The target was a DUF6471 domain-containing protein from Thiomonas.

Target sequence: MLRNERNPGSADGRQAIDWEREARRIIKSLMVRHDCSAKRLSLLLELQGIEIESRALSNRINRGTFSFAFFLQIARCLNVDKVDVRAISRQ

Starting nanobody, numbered sequentially along the chain: QVQLVESGGGLVQAGGSLRLSCAASGFTLLVWRMEWYRQAPGKEREGVALIFGSGHGTRYADSVKGRFTISRDNAKNTVYLQMNSLKPEDTAVYYCNVEALDPGVEVYRYWGQGTQVTVSA

All structures and outcomes were predicted by computation, and none was measured by experiment.

## Variant 1: L50H and F52W

Both replacements lay in the binder's CDR2, where L50 had packed against target E53, and F52 against target E46, E51, I52 and E53. With the starting design as the first lead and baseline, the pair sharply lowered predicted affinity. No reliable pose emerged, possibly because the larger indole did not fit the space that the phenyl ring had filled.

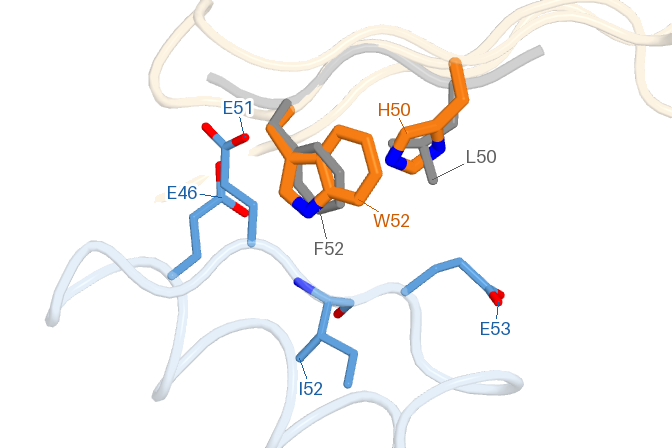
Binder replacements F52W and L50H near target E46, E51, I52 and E53, with old side chains in gray, new ones in orange and target residues in blue. Dashes in these pictures mark polar contacts in a single prediction; the description keeps to bonds found in a majority of the models.

## Variant 2: F52L and S54F

Binder F52 became leucine, while its neighbour S54, which had hydrogen-bonded to target E46 and E51, became phenylalanine. The models suggested that this variant might well bind far less tightly than the current lead. It could not be placed with confidence. Losing either the ring at 52 or the hydroxyl at 54 could have been responsible.

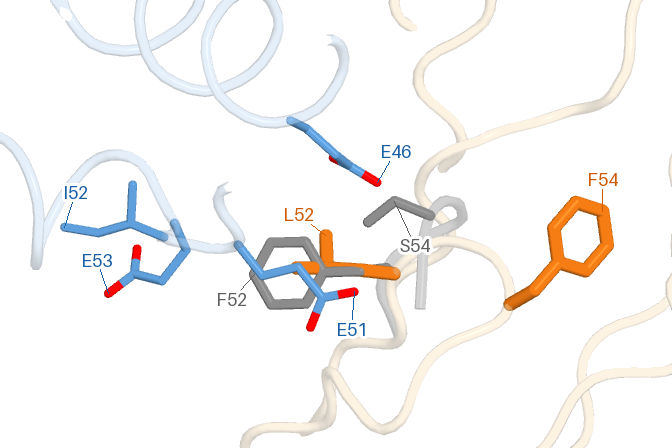
F52L and S54F, laid onto the earlier pose, with target E46, E51, I52 and E53.

## Variant 3: F52T and V107Y

F52T accompanied a replacement of CDR3 residue V107, which had rested on target R40 and L43. Here predicted binding fell, and the pose became uncertain. Threonine was probably too small to cover the surface beneath F52, although the bulkier tyrosine may have contributed.

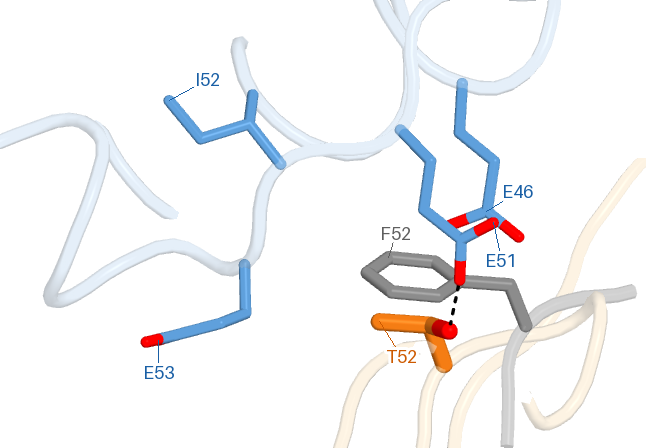
F52T with target E46, E51, I52 and E53.

## Variant 4: G53A and R109G

Binder G53 in CDR2 had formed a backbone hydrogen bond to target E46, while R109 in CDR3 had held a positive charge close to target K39. Relative to the current lead, the replacements raised predicted affinity, and both were carried forward.

A53 kept the backbone bond, and G109 made no lasting contact. Binder E106 gained a salt bridge to target R40, and V31 and V107 gained packing on target L43 and K39, respectively. Binder S54 lost its contacts with E46, and G55 its bond to E51. Relief of repulsion near K39 was a plausible cause of the improvement, but neither replacement was tested alone.

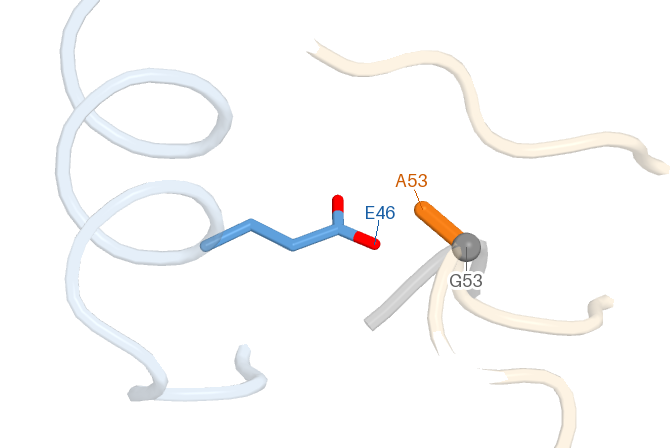
G53A with target E46.

## Variant 5: V31N, L50H, A53R and V107Y

In the current lead, CDR1 residue V31 touched target L43 and E46, L50 touched E53, A53 bonded to E46, and V107 lay against K39, R40 and L43. The variant was expected to bind less tightly.

All four new residues contacted the target, and N31 added hydrogen bonds to E46 and the L43 backbone. However, the salt bridges from binder E99 to K39 and from binder E106 to R40 disappeared, which may have outweighed the additions.

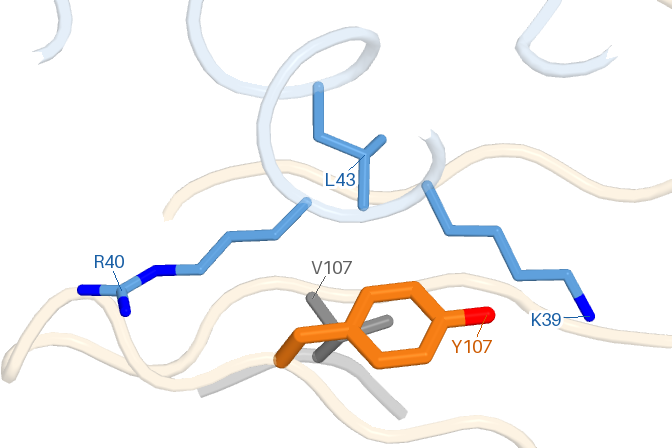
V107Y with target K39, R40 and L43.

## Variant 6: F52Y and L101I

This variant added a hydroxyl to the binder's F52 ring and replaced L101, a CDR3 residue packed against target L43 and L44. Computed binding dropped steeply, and no dependable pose was found. Branching nearer the backbone may have made isoleucine a poor fit against the two leucines, though its effect could not be separated from the tyrosine's.

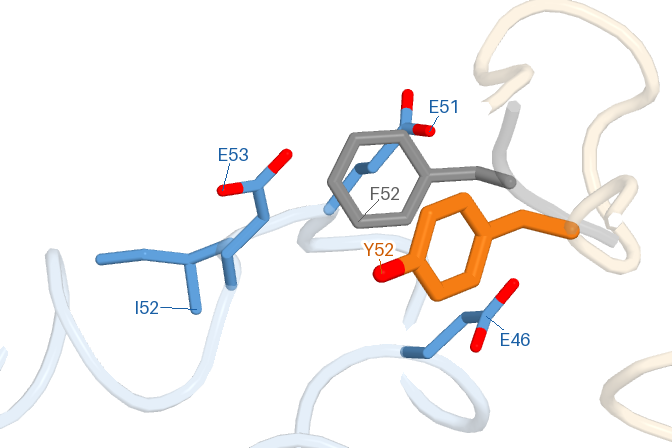
F52Y with target E46, E51, I52 and E53.

## Variant 7: V31T, F52Q, L101A and G104A

Binder V31, F52 and L101 had supplied nonpolar packing across target L43, L44, E46 and E51 to E53, whereas G104 in CDR3 had no stable contact. Against the current lead, the four replacements greatly reduced predicted affinity. The complex could not be modelled reliably, probably because so much hydrophobic surface was removed at once.

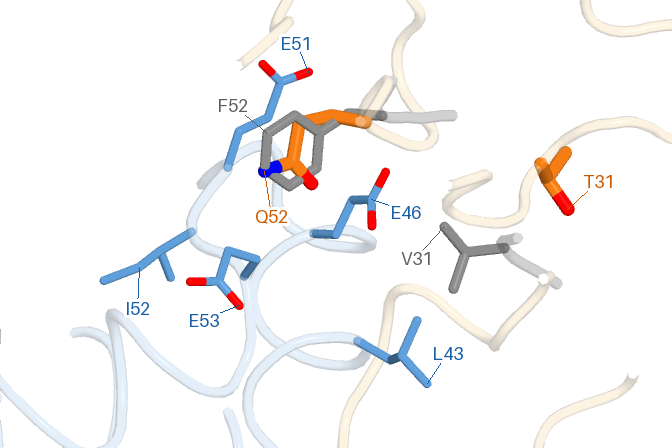
V31T and F52Q, laid onto the earlier pose, with target L43, E46, E51, I52 and E53.

## Variant 8: F52Y and G104K

F52Y was now paired with a lysine at the non-contacting binder position 104. The prediction was that this variant would bind less tightly than the current lead. Y52 preserved the phenylalanine's packing and added a hydrogen bond to the backbone of target E53, while K104 found no partner. These contacts did not explain the decline.

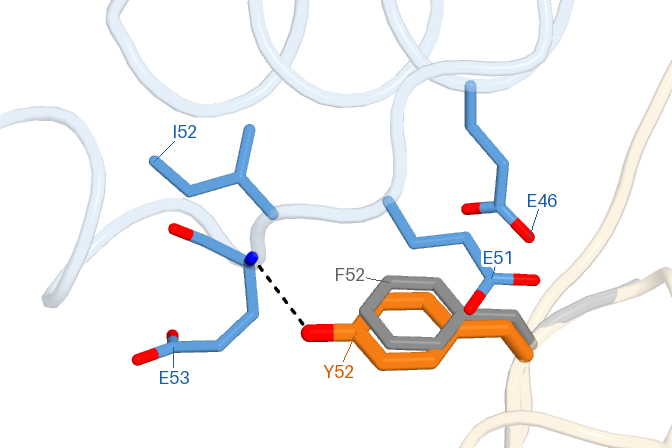
F52Y with target E46, E51, I52 and E53.

## Variant 9: S54N and E99Q

Binder S54 had hydrogen-bonded to target E51, and E99 in CDR3 had formed a salt bridge with target K39. Here the replacements weakened modelled binding. N54 only grazed E46 and E51, and the neutral Q99 packed on K39 without the bridge. A new backbone bond from binder G57 to E51 apparently did not compensate for the two lost polar interactions.

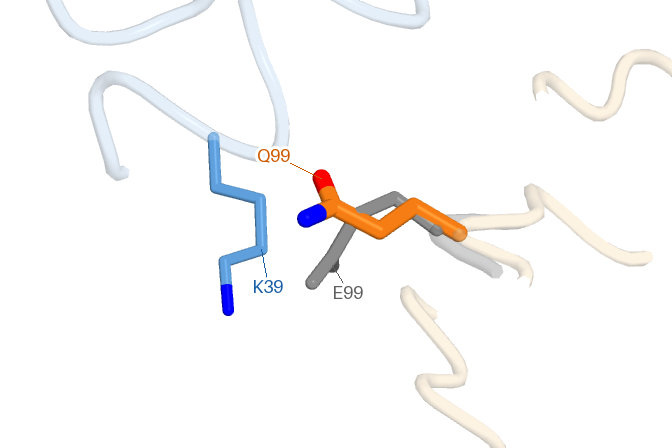
E99Q with target K39.

## Variant 10: F52R and E99N

These replacements removed the binder's ring over target E46 and E51 to E53, along with its charge partner for K39. Predicted affinity fell far below that of the current lead, with no trustworthy pose. Although arginine might seem suited to nearby glutamates, the result was consistent with this site needing a flat nonpolar face more than a positive charge.

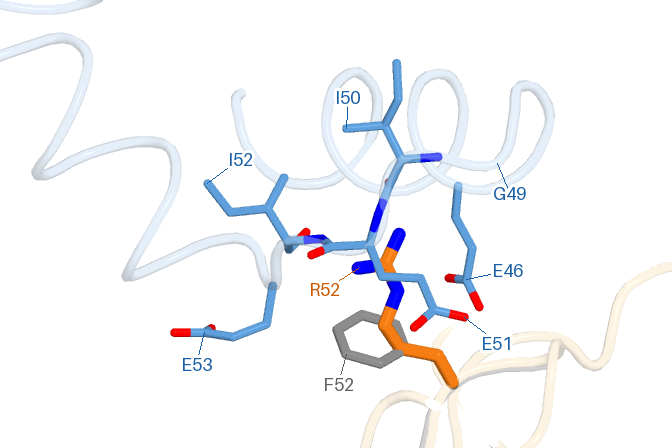
F52R, laid onto the earlier pose, with target E46, G49, I50, E51, I52 and E53.

## Variant 11: F52L and E99Q

The same two binder positions, facing the target's E51 to E53 loop and K39, received leucine and glutamine. The variant was expected to bind much less tightly, and its placement was uncertain. Because E99Q had been compatible with a defined pose in variant 9, leucine was the likelier cause, suggesting that hydrophobicity alone could not substitute for the ring.

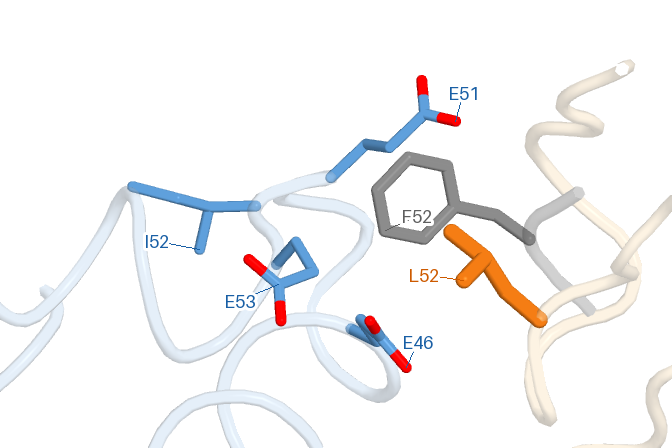
F52L with target E46, E51, I52 and E53.

## Variant 12: S54A, A100S and G104L

Binder S54 had bonded to target E51, A100 in CDR3 had only brushed L43, and G104 had no regular partner. Together the replacements lowered predicted binding.

A54 could not form the side-chain bond, S100 remained marginal, and L104 made no lasting contact. The pose shifted, and binder E35 gained a salt bridge to target K39, among other new contacts. Binder V31 left L43 and E46, however, and L101 left L44. The lost bond and packing probably outweighed the gains.

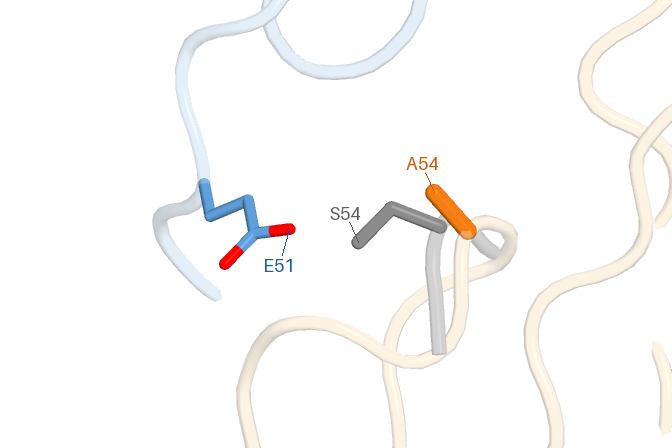
S54A with target E51.

## Variant 13: L29F, L30R, V105D and E106R

In CDR1, L29 had no stable contact and L30 packed on target L47. In CDR3, V105 touched target L44 and bonded through its backbone to R40, with which E106 formed a salt bridge. With the current lead as the baseline, the replacements increased predicted affinity, and all four were retained.

Of the new residues, only D105 contacted the target, keeping the backbone bond. Binder W32 now packed on target L47 and R33 on E46, while V31 lost its contacts. This rearrangement of CDR1 may have helped, as may an acidic side chain near R40, but no single replacement could be credited.

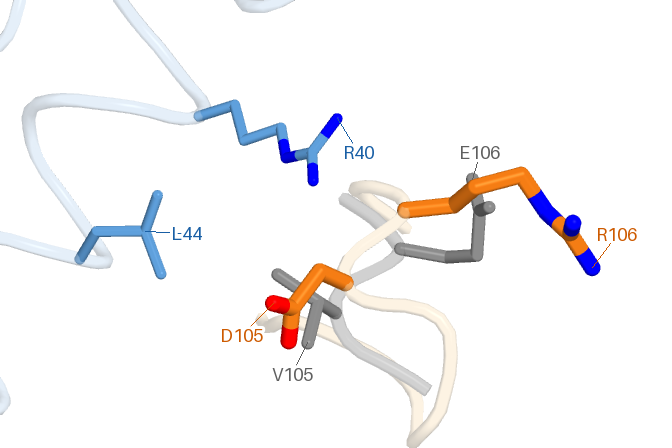
V105D and E106R with target R40 and L44.

## Variant 14: D102S, P103S and D105Y

Of these CDR3 residues, only D105 had engaged the target, through its backbone bond to R40. The models indicated that the variant might well bind less tightly than the current lead. Y105 kept the bond and neither serine made contact, so the contacts offered no explanation. Removing two negative charges and a loop-stiffening proline may have acted indirectly.

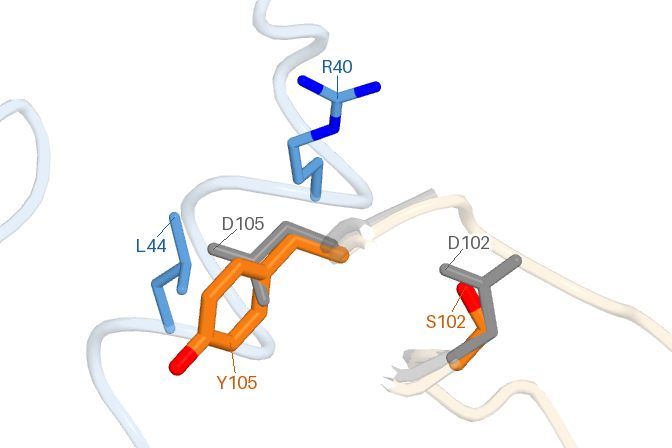
D105Y and D102S with target R40 and L44.

## Variant 15: D105G and G109D

This pair removed the aspartate whose backbone bonded to target R40 and placed one at binder position 109, which had no contact. Here computed binding declined. G105 retained the bond, but D109 formed no bridge to target K39, and binder R33 lost its packing on S42 and its bond to the S42 backbone. A more flexible CDR3 may have loosened the neighbouring interface.

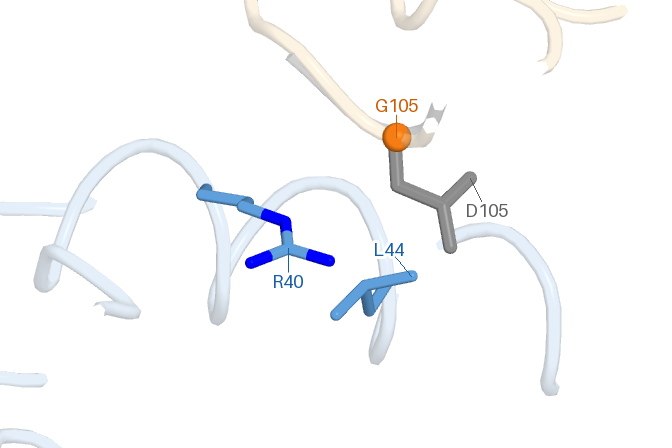
D105G with target R40 and L44.

## Variant 16: F52L, S54T and D105L

The replaced binder residues had provided the ring over target E46 and E51 to E53, a hydrogen bond to E51 and a backbone bond to R40. Compared with the current lead, predicted affinity was much lower. As in both earlier variants containing F52L, no credible pose was obtained, which again implicated loss of the ring.

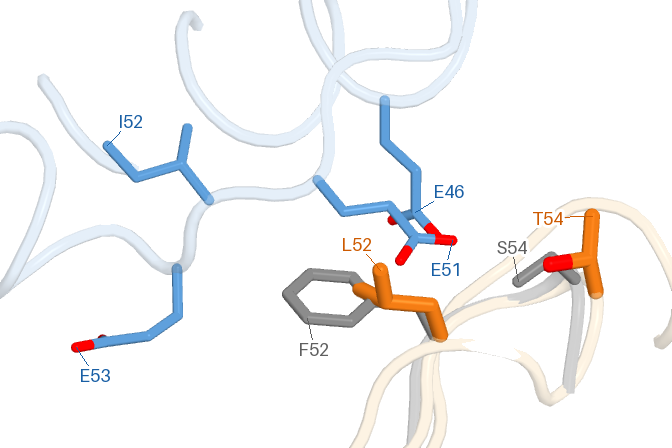
F52L and S54T, laid onto the earlier pose, with target E46, E51, I52 and E53.

## Variant 17: E99Y, P103R and G104A

In CDR3, E99 had packed on target K39 and formed a salt bridge with it, P103 had no stable contact, and G104 lightly touched R40. The variant was predicted to bind more tightly and became the current lead.

Y99 packed on K39 without a bridge, R103 stayed free and A104 remained marginal. Binder R33 gained a hydrogen bond to the backbone of target I52. An aromatic ring along the lysine may have compensated for the lost charge in a way that glutamine had not, although the three replacements were not separated.

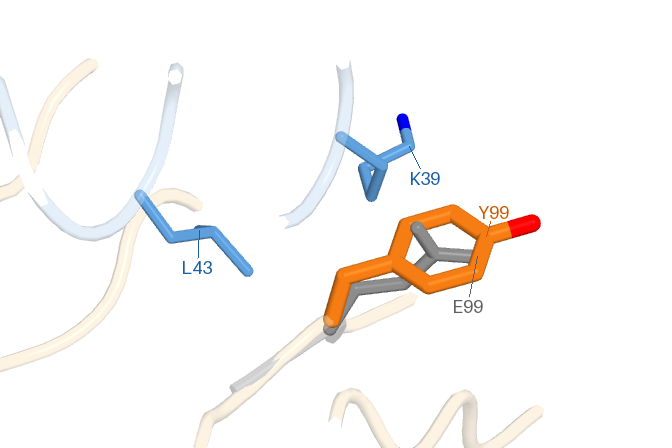
E99Y with target K39 and L43.

## Variant 18: F52Y, A104Q and D105W

Binder F52 had covered target E46 and E51 to E53, A104 had grazed R40, and D105 had bonded to R40 and packed on L44. Here the replacements sharply reduced predicted binding.

Y52 exchanged packing on E53 for a hydrogen bond to its backbone, Q104 made no steady contact, and W105 additionally reached target L47. Binder R33 moved onto E53 and lost all contact with S42, a loss that may have outweighed the extra packing.

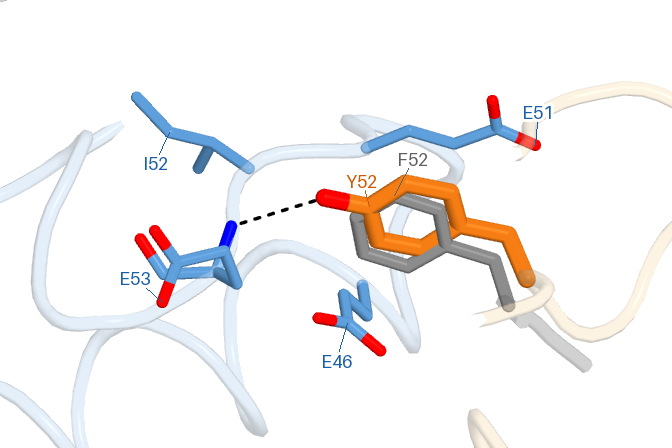
F52Y with target E46, E51, I52 and E53.

## The final design and the target's preferences

Variant 17 was the best design overall, with a confidently modelled interface and far stronger predicted binding than the starting nanobody. It carried L29F, L30R, G53A, E99Y, P103R, G104A, V105D, E106R and R109G.

Final sequence: QVQLVESGGGLVQAGGSLRLSCAASGFTFRVWRMEWYRQAPGKEREGVALIFASGHGTRYADSVKGRFTISRDNAKNTVYLQMNSLKPEDTAVYYCNVYALDRADRVYGYWGQGTQVTVSA

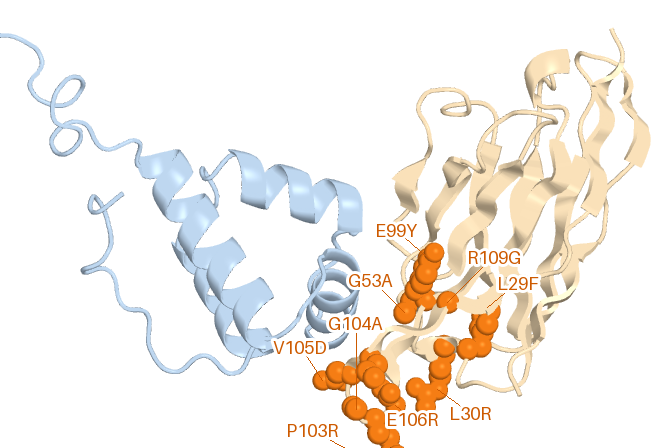
The final complex, with the target in pale blue, the binder in pale orange and side chains that differ from the start as orange spheres.

The predictions favored phenylalanine at binder position 52, lying across target E46 and the E51 to E53 loop. Every variant that replaced it fared worse, though always alongside other replacements. Nearby, they favored a small residue at 53 with its backbone bonded to E46, and serine at 54 bonded to E51. Binder R33, never replaced, bridged to target E46 and bonded to S42, and both variants that weakened its hold on S42 declined.

Along the target's helix, the models favored hydrophobic cover of L43, L44 and L47 by binder W32, L101 and V107. Target K39 was well served by tyrosine at 99 together with a salt bridge from binder E35. Position 105 held R40 through its backbone, with aspartate present in the best designs. The results argued against a positive charge at 109 beside K39, neutral amides at 99, removal of the hydroxyl at 54 and, most consistently, any replacement of F52.